# Reading a minibinder's interface with a Trm112p-like protein

The target is a Trm112p-like protein, or possibly one domain of it, from flowering plants (Mesangiospermae). Its site combines helices near the N-terminus with a loop near the C-terminus. Every structure and outcome here is a computational prediction, and nothing has been measured.

Target sequence: MRLFTHNMLSSNIKGVSNGFPLRIEVEQVLEKQVDFNPDFVKNLFPKLEWKALVDGARTLGYAELPEEADSSMLESEEFLRKVHHALLELHLEEGALTCPETGRKFPVTKGIPNMLLHEDEV

Starting 66-residue binder: QKEYFLVNIFDKNANLRKTYFVDPKKTETVKFKDGDKEYTFVFDEDAGDFTGPDGIPITIVKVQVQ

Co-folded model of the target and the binder:
């Protein structure tokens, strides 16, 4: 699972009012190179939940993102490369995503979050 | 209830363009056209995360559908 995926995932358990961000538990992280597309990163930036990305990146072992960011920083290729790396090149291969409200764990196996809900959660 | 890979495909503007439900127990091929480019995605139990050409990502999660 990449942080691009994590940034758009919420807990959809019945009765949960604030299921975002999911808390990341790490068993295995991998780094995989992805071709840099600065225009995609620029276009994605206004859609990001920035704090969730920064906190998720730190949990995956990447601490180079600024705590706060705005659209003026999109002029910096260095900034765009850091965002690209955090979003797309860090993979949670094995671990869990935990609902911040209920503590329910969603396993991540082979890089795929299992978002299946139990019968009593729907 | 059946389990699926929910696959989201994005365009260069970071807009969601297509969603597929893929059987995780089968190898499936999905073709997607964006402008003049055609992309082919092959999904199986080892699918993992994909990145299309030009560094544009997809998302994959396992879900259930009634």
């Amino acid at each position: 699972m990449r942080l691009f995926t994590h940034n758009m995932l919420s807990s959809n358990i019945k009765g949960v009012s604030n299921g975002f961000p999911l808390r990341i538990e790490v068993e295995q992280v991998l780094e995989k190179q992805v071709d840099f597309n600065p225009d995609f990163v620029k276009n994605l930036f206004p859609k990001l939940e920035w704090k969730a990305l920064v906190d998720g990146a730190r949990t995956l072992g990447y601490a180079e993102l600024p705590e706060e960011a705005d659209s003026s920083m999109l002029e910096s290729e260095e900034f765009l490369r850091k965002v690209h790396h955090a979003l797309l090149e860090l993979h949670l291969e094995e671990g869990a995503l935990t609902c911040p409200e209920t503590g329910r764990k969603f396993p991540v196996t082979k890089g795929i979050p299992n978002m299946l809900l139990h019968e009593d959660e729907v | 209830q059946k389990e699926y890979f929910l696959v989201n495909i994005f365009d260069k503007n970071a807009n969601l363009r297509k969603t597929y439900f893929v059987d995780p127990k089968k190898t499936e091929t999905v073709k997607f056209k964006d402008g003049d480019k055609e992309y082919t995605f092959v999904f199986d139990e080892d699918a993992g995360d994909f990145t299309g050409p030009d560094g544009i990502p997809i998302t994959i999660v396992k879900v259930q559908v009634q």

Edits always refer to binder residues. Each mutant is made from, and compared with, the working design, meaning the best so far.

## N15Y

What happens when loop residue N15 becomes tyrosine? The modelled interaction gets weaker. Asparagine hydrogen-bonds to target K47, whereas the larger ring only grazes it. Binder K12 also shifts its backbone bonding, and D54 and I56 lose contacts, so the cost may be spread beyond this position.

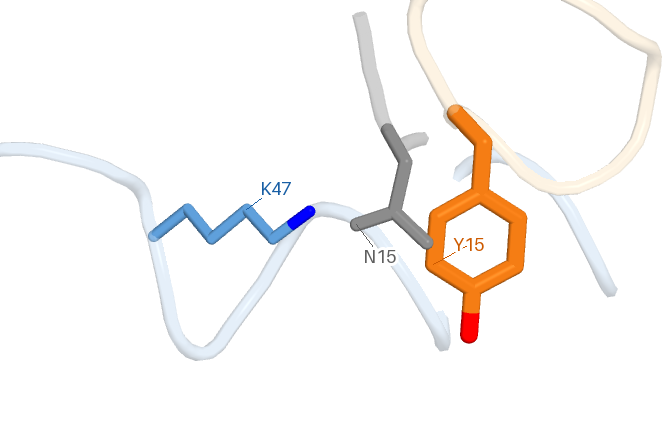
N15Y beside target K47, with the old side chain gray, the new one orange and target residues blue. Throughout, dashed lines are the polar contacts of just the one model drawn; the text counts only contacts that most of the models share.

## D11F

Can phenylalanine replace loop residue D11? The mutant scores far below the working design, and the model cannot place it reliably. Aspartate only brushes target F40, so its value may lie in shaping the binder's own loop.

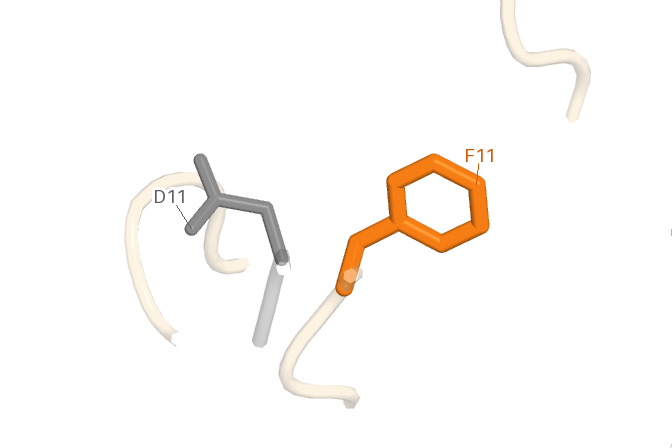
D11F, with no target residue near enough to draw.

## V30I

How does V30I, in strand 3, fare? It is superior by the score and becomes the working design. Neither side chain keeps contact with the target. Elsewhere, binder D49 gains a hydrogen bond to target T5 and loses its salt bridge to target R2, while binder I58 loses a backbone bond to R2. The extra carbon may adjust the binder's internal packing.

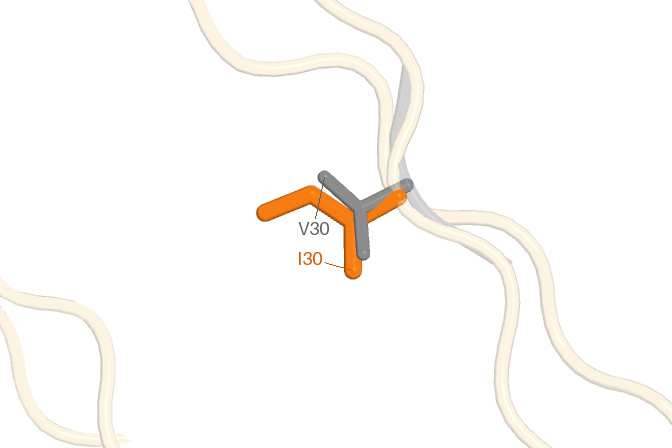
V30I, with no target residue within drawing range.

## I58V

What does shortening I58, in strand 6, to valine do? The score is about level, and the edit is not kept. Both residues just skim target R2. Contacts elsewhere with target N43, F40 and L88 disappear without evident cost.

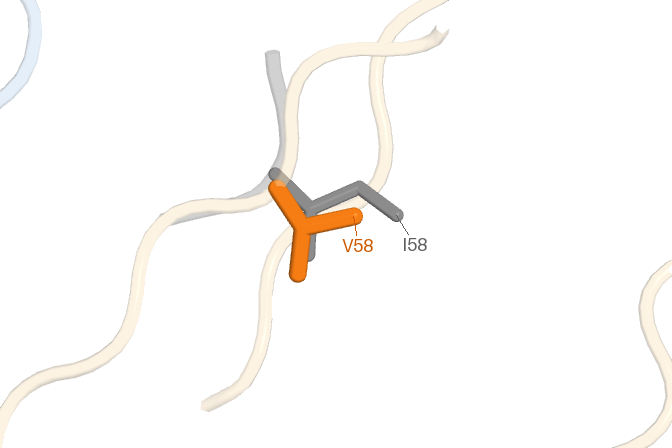
I58V, with no neighbouring target residue to show.

## N13D

How does a negative charge at loop position 13 affect the design? Predicted binding is essentially unchanged, so N13 stays. Aspartate resembles asparagine in shape and keeps both the hydrogen bond to target N43 and the backbone bond to target K47.

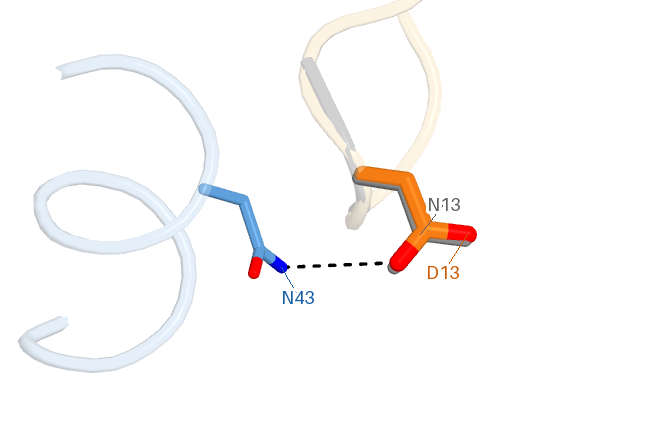
N13D next to target N43.

## D49A

What follows from trimming loop residue D49 to alanine? By the model, this mutant is far less likely to bind. Aspartate rests against target M1 and R2 and hydrogen-bonds to R2's backbone and to T5. Alanine holds none of these contacts, and the bonds from binder F50 to R2 and binder D46 to target K110 also go. The carboxylate probably anchors the binder at the target's N-terminus.

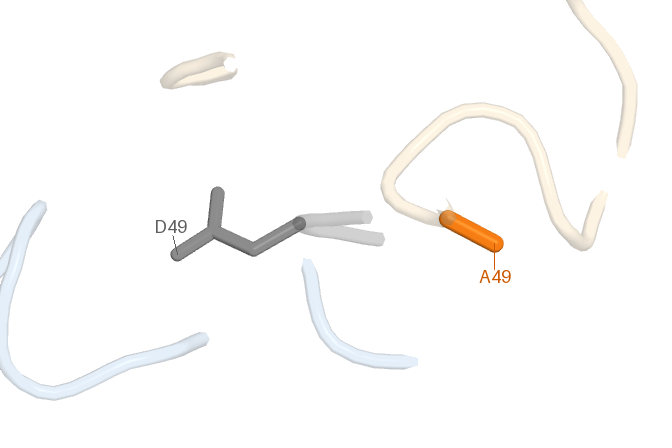
D49A, with the old binder overlaid on the new pose and no target residue close enough to draw.

## T51W+K62L

What comes of pairing T51W in strand 5 with K62L in strand 6? The pair is inferior by the score. Tryptophan gives up threonine's hydrogen bond to target R2, though it spreads over target R2, K32, V34, L88 and H91. Leucine preserves lysine's backbone bonds to target P113 and M115 and its packing against N114 and L116. Position 51 is the likelier cause, but the edits are not separated.

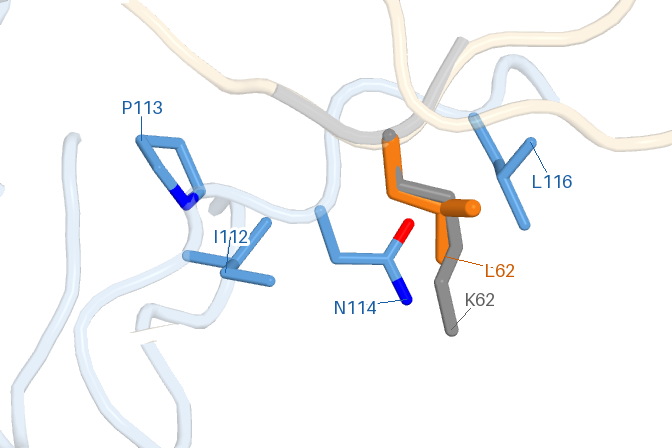
K62L among target I112, P113, N114 and L116.

## D11M+K12Y

How do the adjacent loop edits D11M+K12Y turn out? The modelled interaction becomes much weaker. Methionine loses aspartate's faint touch on target F40, and tyrosine loses lysine's backbone bond to target N43. Binder N13 shifts from N43 toward target N37, D39 and F40, suggesting a rearranged loop. Neither edit can be blamed alone.

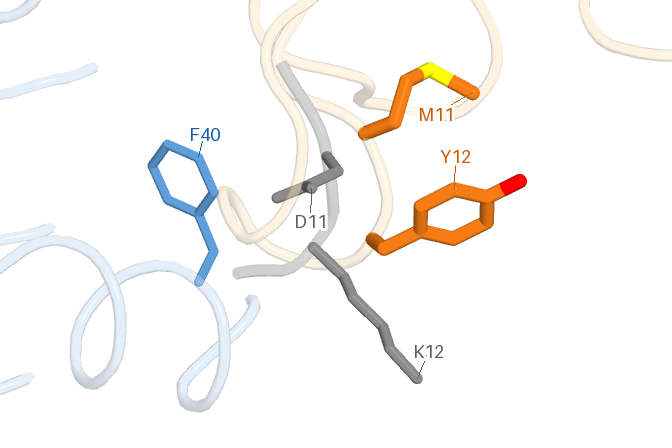
D11M+K12Y near target F40.

## Q64L

Does leucine suit position 64, in strand 6? The mutant scores below the working design. Glutamine lies against target L116 and L117 and hydrogen-bonds to L117's backbone, while leucine retains only the L116 contact. Even among hydrophobic neighbours, a backbone group apparently rewards a polar partner.

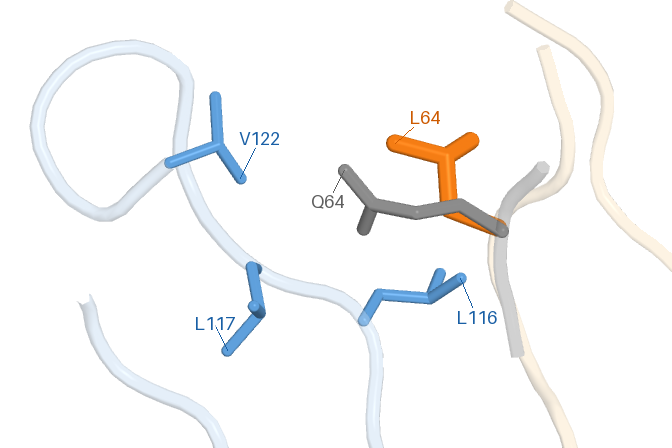
Q64L with target L116, L117 and V122.

## D11F with I30 in place

How does D11F behave now that the binder carries V30I? Again it is far inferior by the score. Aspartate's light contact with target F40 gives way to a complex the model cannot settle on, which supports a structural role for D11.

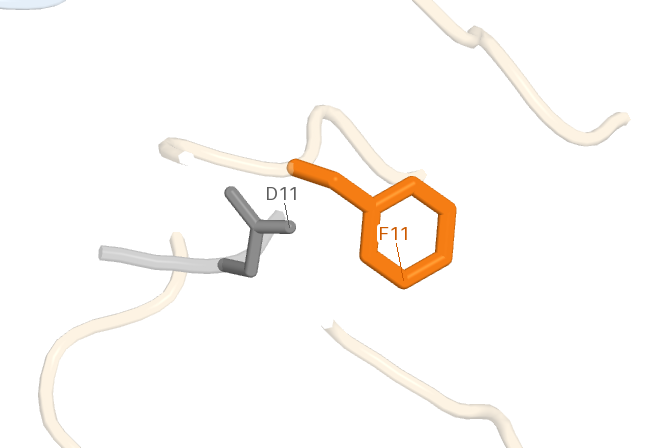
D11F, with no target residue close enough to appear.

## F50R

What if F50, in strand 5, becomes arginine? The score hardly moves, and the edit is dropped. Position 50 bonds to target R2 through its backbone, which arginine does equally well. Binder I60 loses contact with target I112 at no apparent cost.

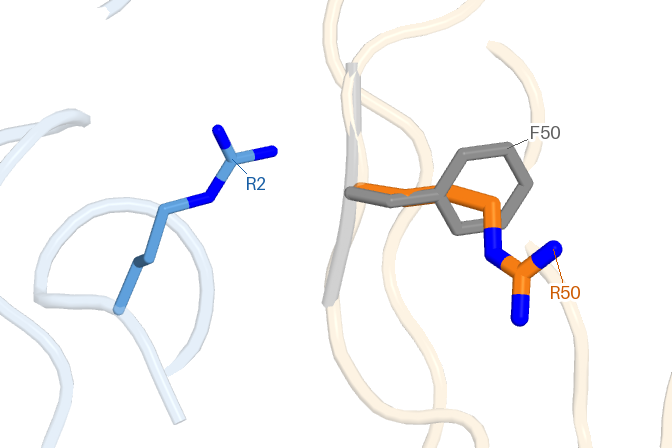
F50R beside target R2.

## K62R

Does exchanging K62 for arginine matter? The modelled interaction is about as strong as before, and lysine remains. The backbone bonds to target P113 and M115 persist, as does packing against N114, although the L116 contact goes.

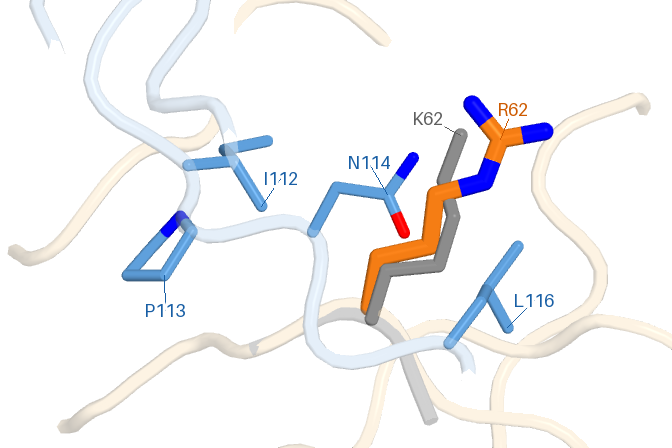
K62R alongside target I112, P113, N114 and L116.

## K62M

What about uncharged methionine at position 62? It scores on a par with lysine and is not adopted. The same backbone bonds and packing against target N114 and L116 remain, so positive charge seems unnecessary here.

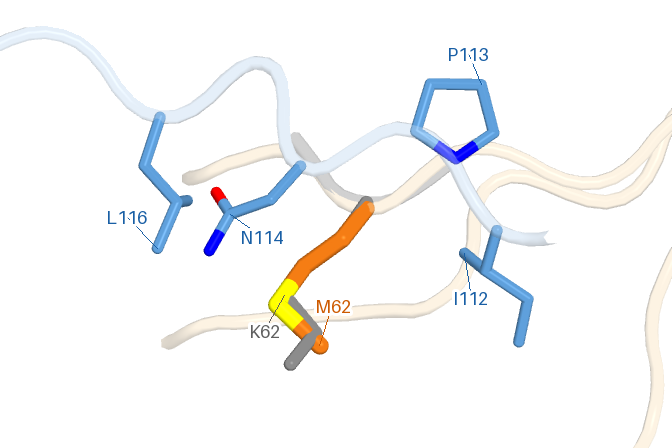
K62M with target I112, P113, N114 and L116.

## K18E+F50I

What results from K18E in strand 2 together with F50I in strand 5? The mutant is more likely to bind, by the model, and both edits carry forward. Position 18 has no lasting target contact either way, and isoleucine keeps phenylalanine's backbone bond to target R2. The contacts do not explain the gain, and neither edit can take sole credit.

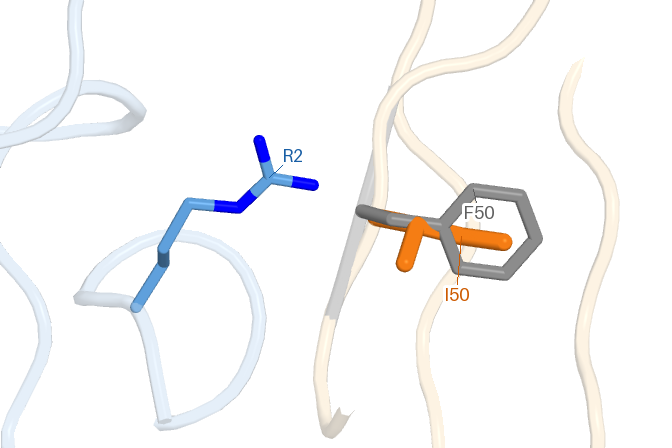
F50I next to target R2.

## P57T

How does threonine compare with proline at position 57, in strand 6? The modelled interaction gets stronger, making this the working design. Threonine still sits against target F4 and F40 but leaves L88. The backbone bond from binder K12 moves from target N43 to N37, binder N13 adds one to N43, and binder A14 and N15 release target K47. Removing proline's rigid ring may let the strand settle differently, though the contacts show no clear cause.

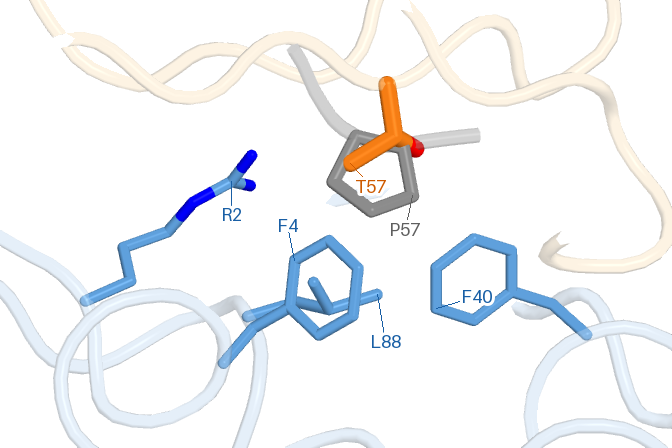
P57T with target R2, F4, F40 and L88.

## A14V+D49V

What do valines at loop positions 14 and 49 do? The mutant scores far below the working design, and its placement is too uncertain to read contacts from. Beforehand, A14 nestles against target F40 and L44, and D49 bonds to target R2 and T5. Given D49A, losing the carboxylate could suffice, so the effect of A14V is unknown.

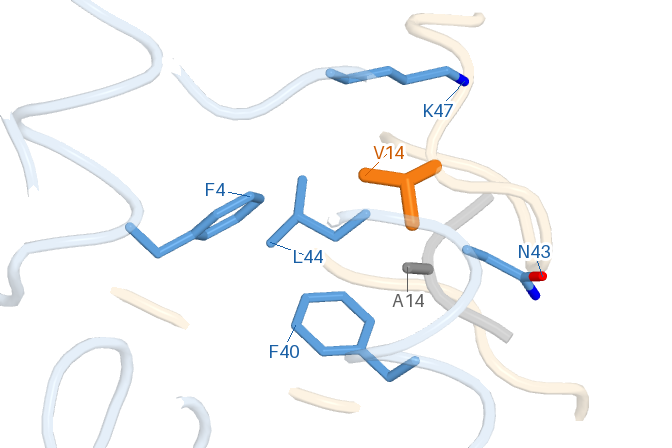
A14V amid target F4, F40, N43, L44 and K47.

## T51D

How does aspartate fare at position 51? By the model, binding becomes less likely, and T51 stays. Aspartate forms a salt bridge with target R2, replacing threonine's hydrogen bond, but loses the packing against target V34. Together with the tryptophan mutant, this suggests the position suits a small residue with both a polar group and a nonpolar face.

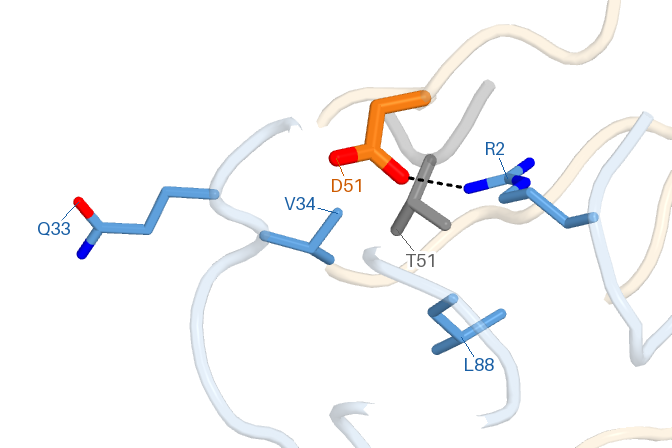
T51D near target R2, Q33, V34 and L88.

## The resulting design

The best design carries K18E+V30I+F50I+P57T. It scores far above the starting binder, and its interface is predicted with confidence.

Final sequence: QKEYFLVNIFDKNANLRETYFVDPKKTETIKFKDGDKEYTFVFDEDAGDITGPDGITITIVKVQVQ

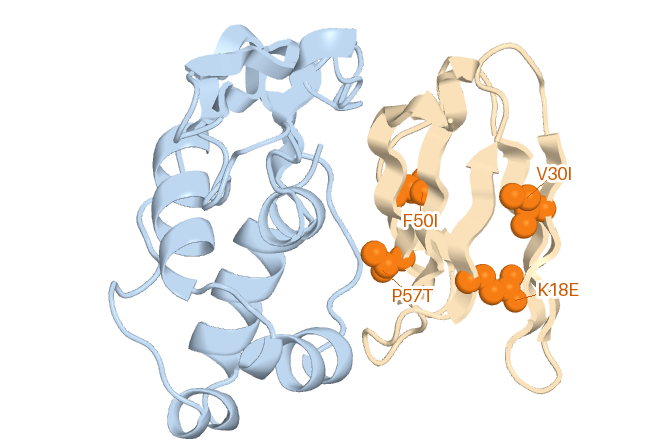
The whole final complex, with the target pale blue, the binder pale orange and side chains that differ from the start as orange spheres.

## What this target wants

At the target's N-terminus, the predictions favor binder D49 bonding to R2 and T5, and T51 bridging R2 and V34. Position 50 contributes its backbone and tolerates varied side chains.

On the hydrophobic helical surface, the favored design sets binder F10, A14, T57 and T59 against a patch including target F4, M8, F40 and L44. Threonine is preferred to proline at 57, and either asparagine or aspartate serves at 13 to reach target N43.

Along the target's C-terminal loop, binder F5, I60 and V61 supply nonpolar contacts, although these positions were not varied. Position 62 pairs backbone to backbone and accepts lysine, arginine or methionine. Position 64 favors glutamine, whose amide reaches the backbone of target L117.

The predictions argue against bulky hydrophobic replacements for D11, tyrosine at 15, leucine at 64, aspartate and probably tryptophan at 51, and removing the carboxylate at 49. They also favor I30 and the E18 and I50 pair, so side chains with no direct hold on the target deserve attention too.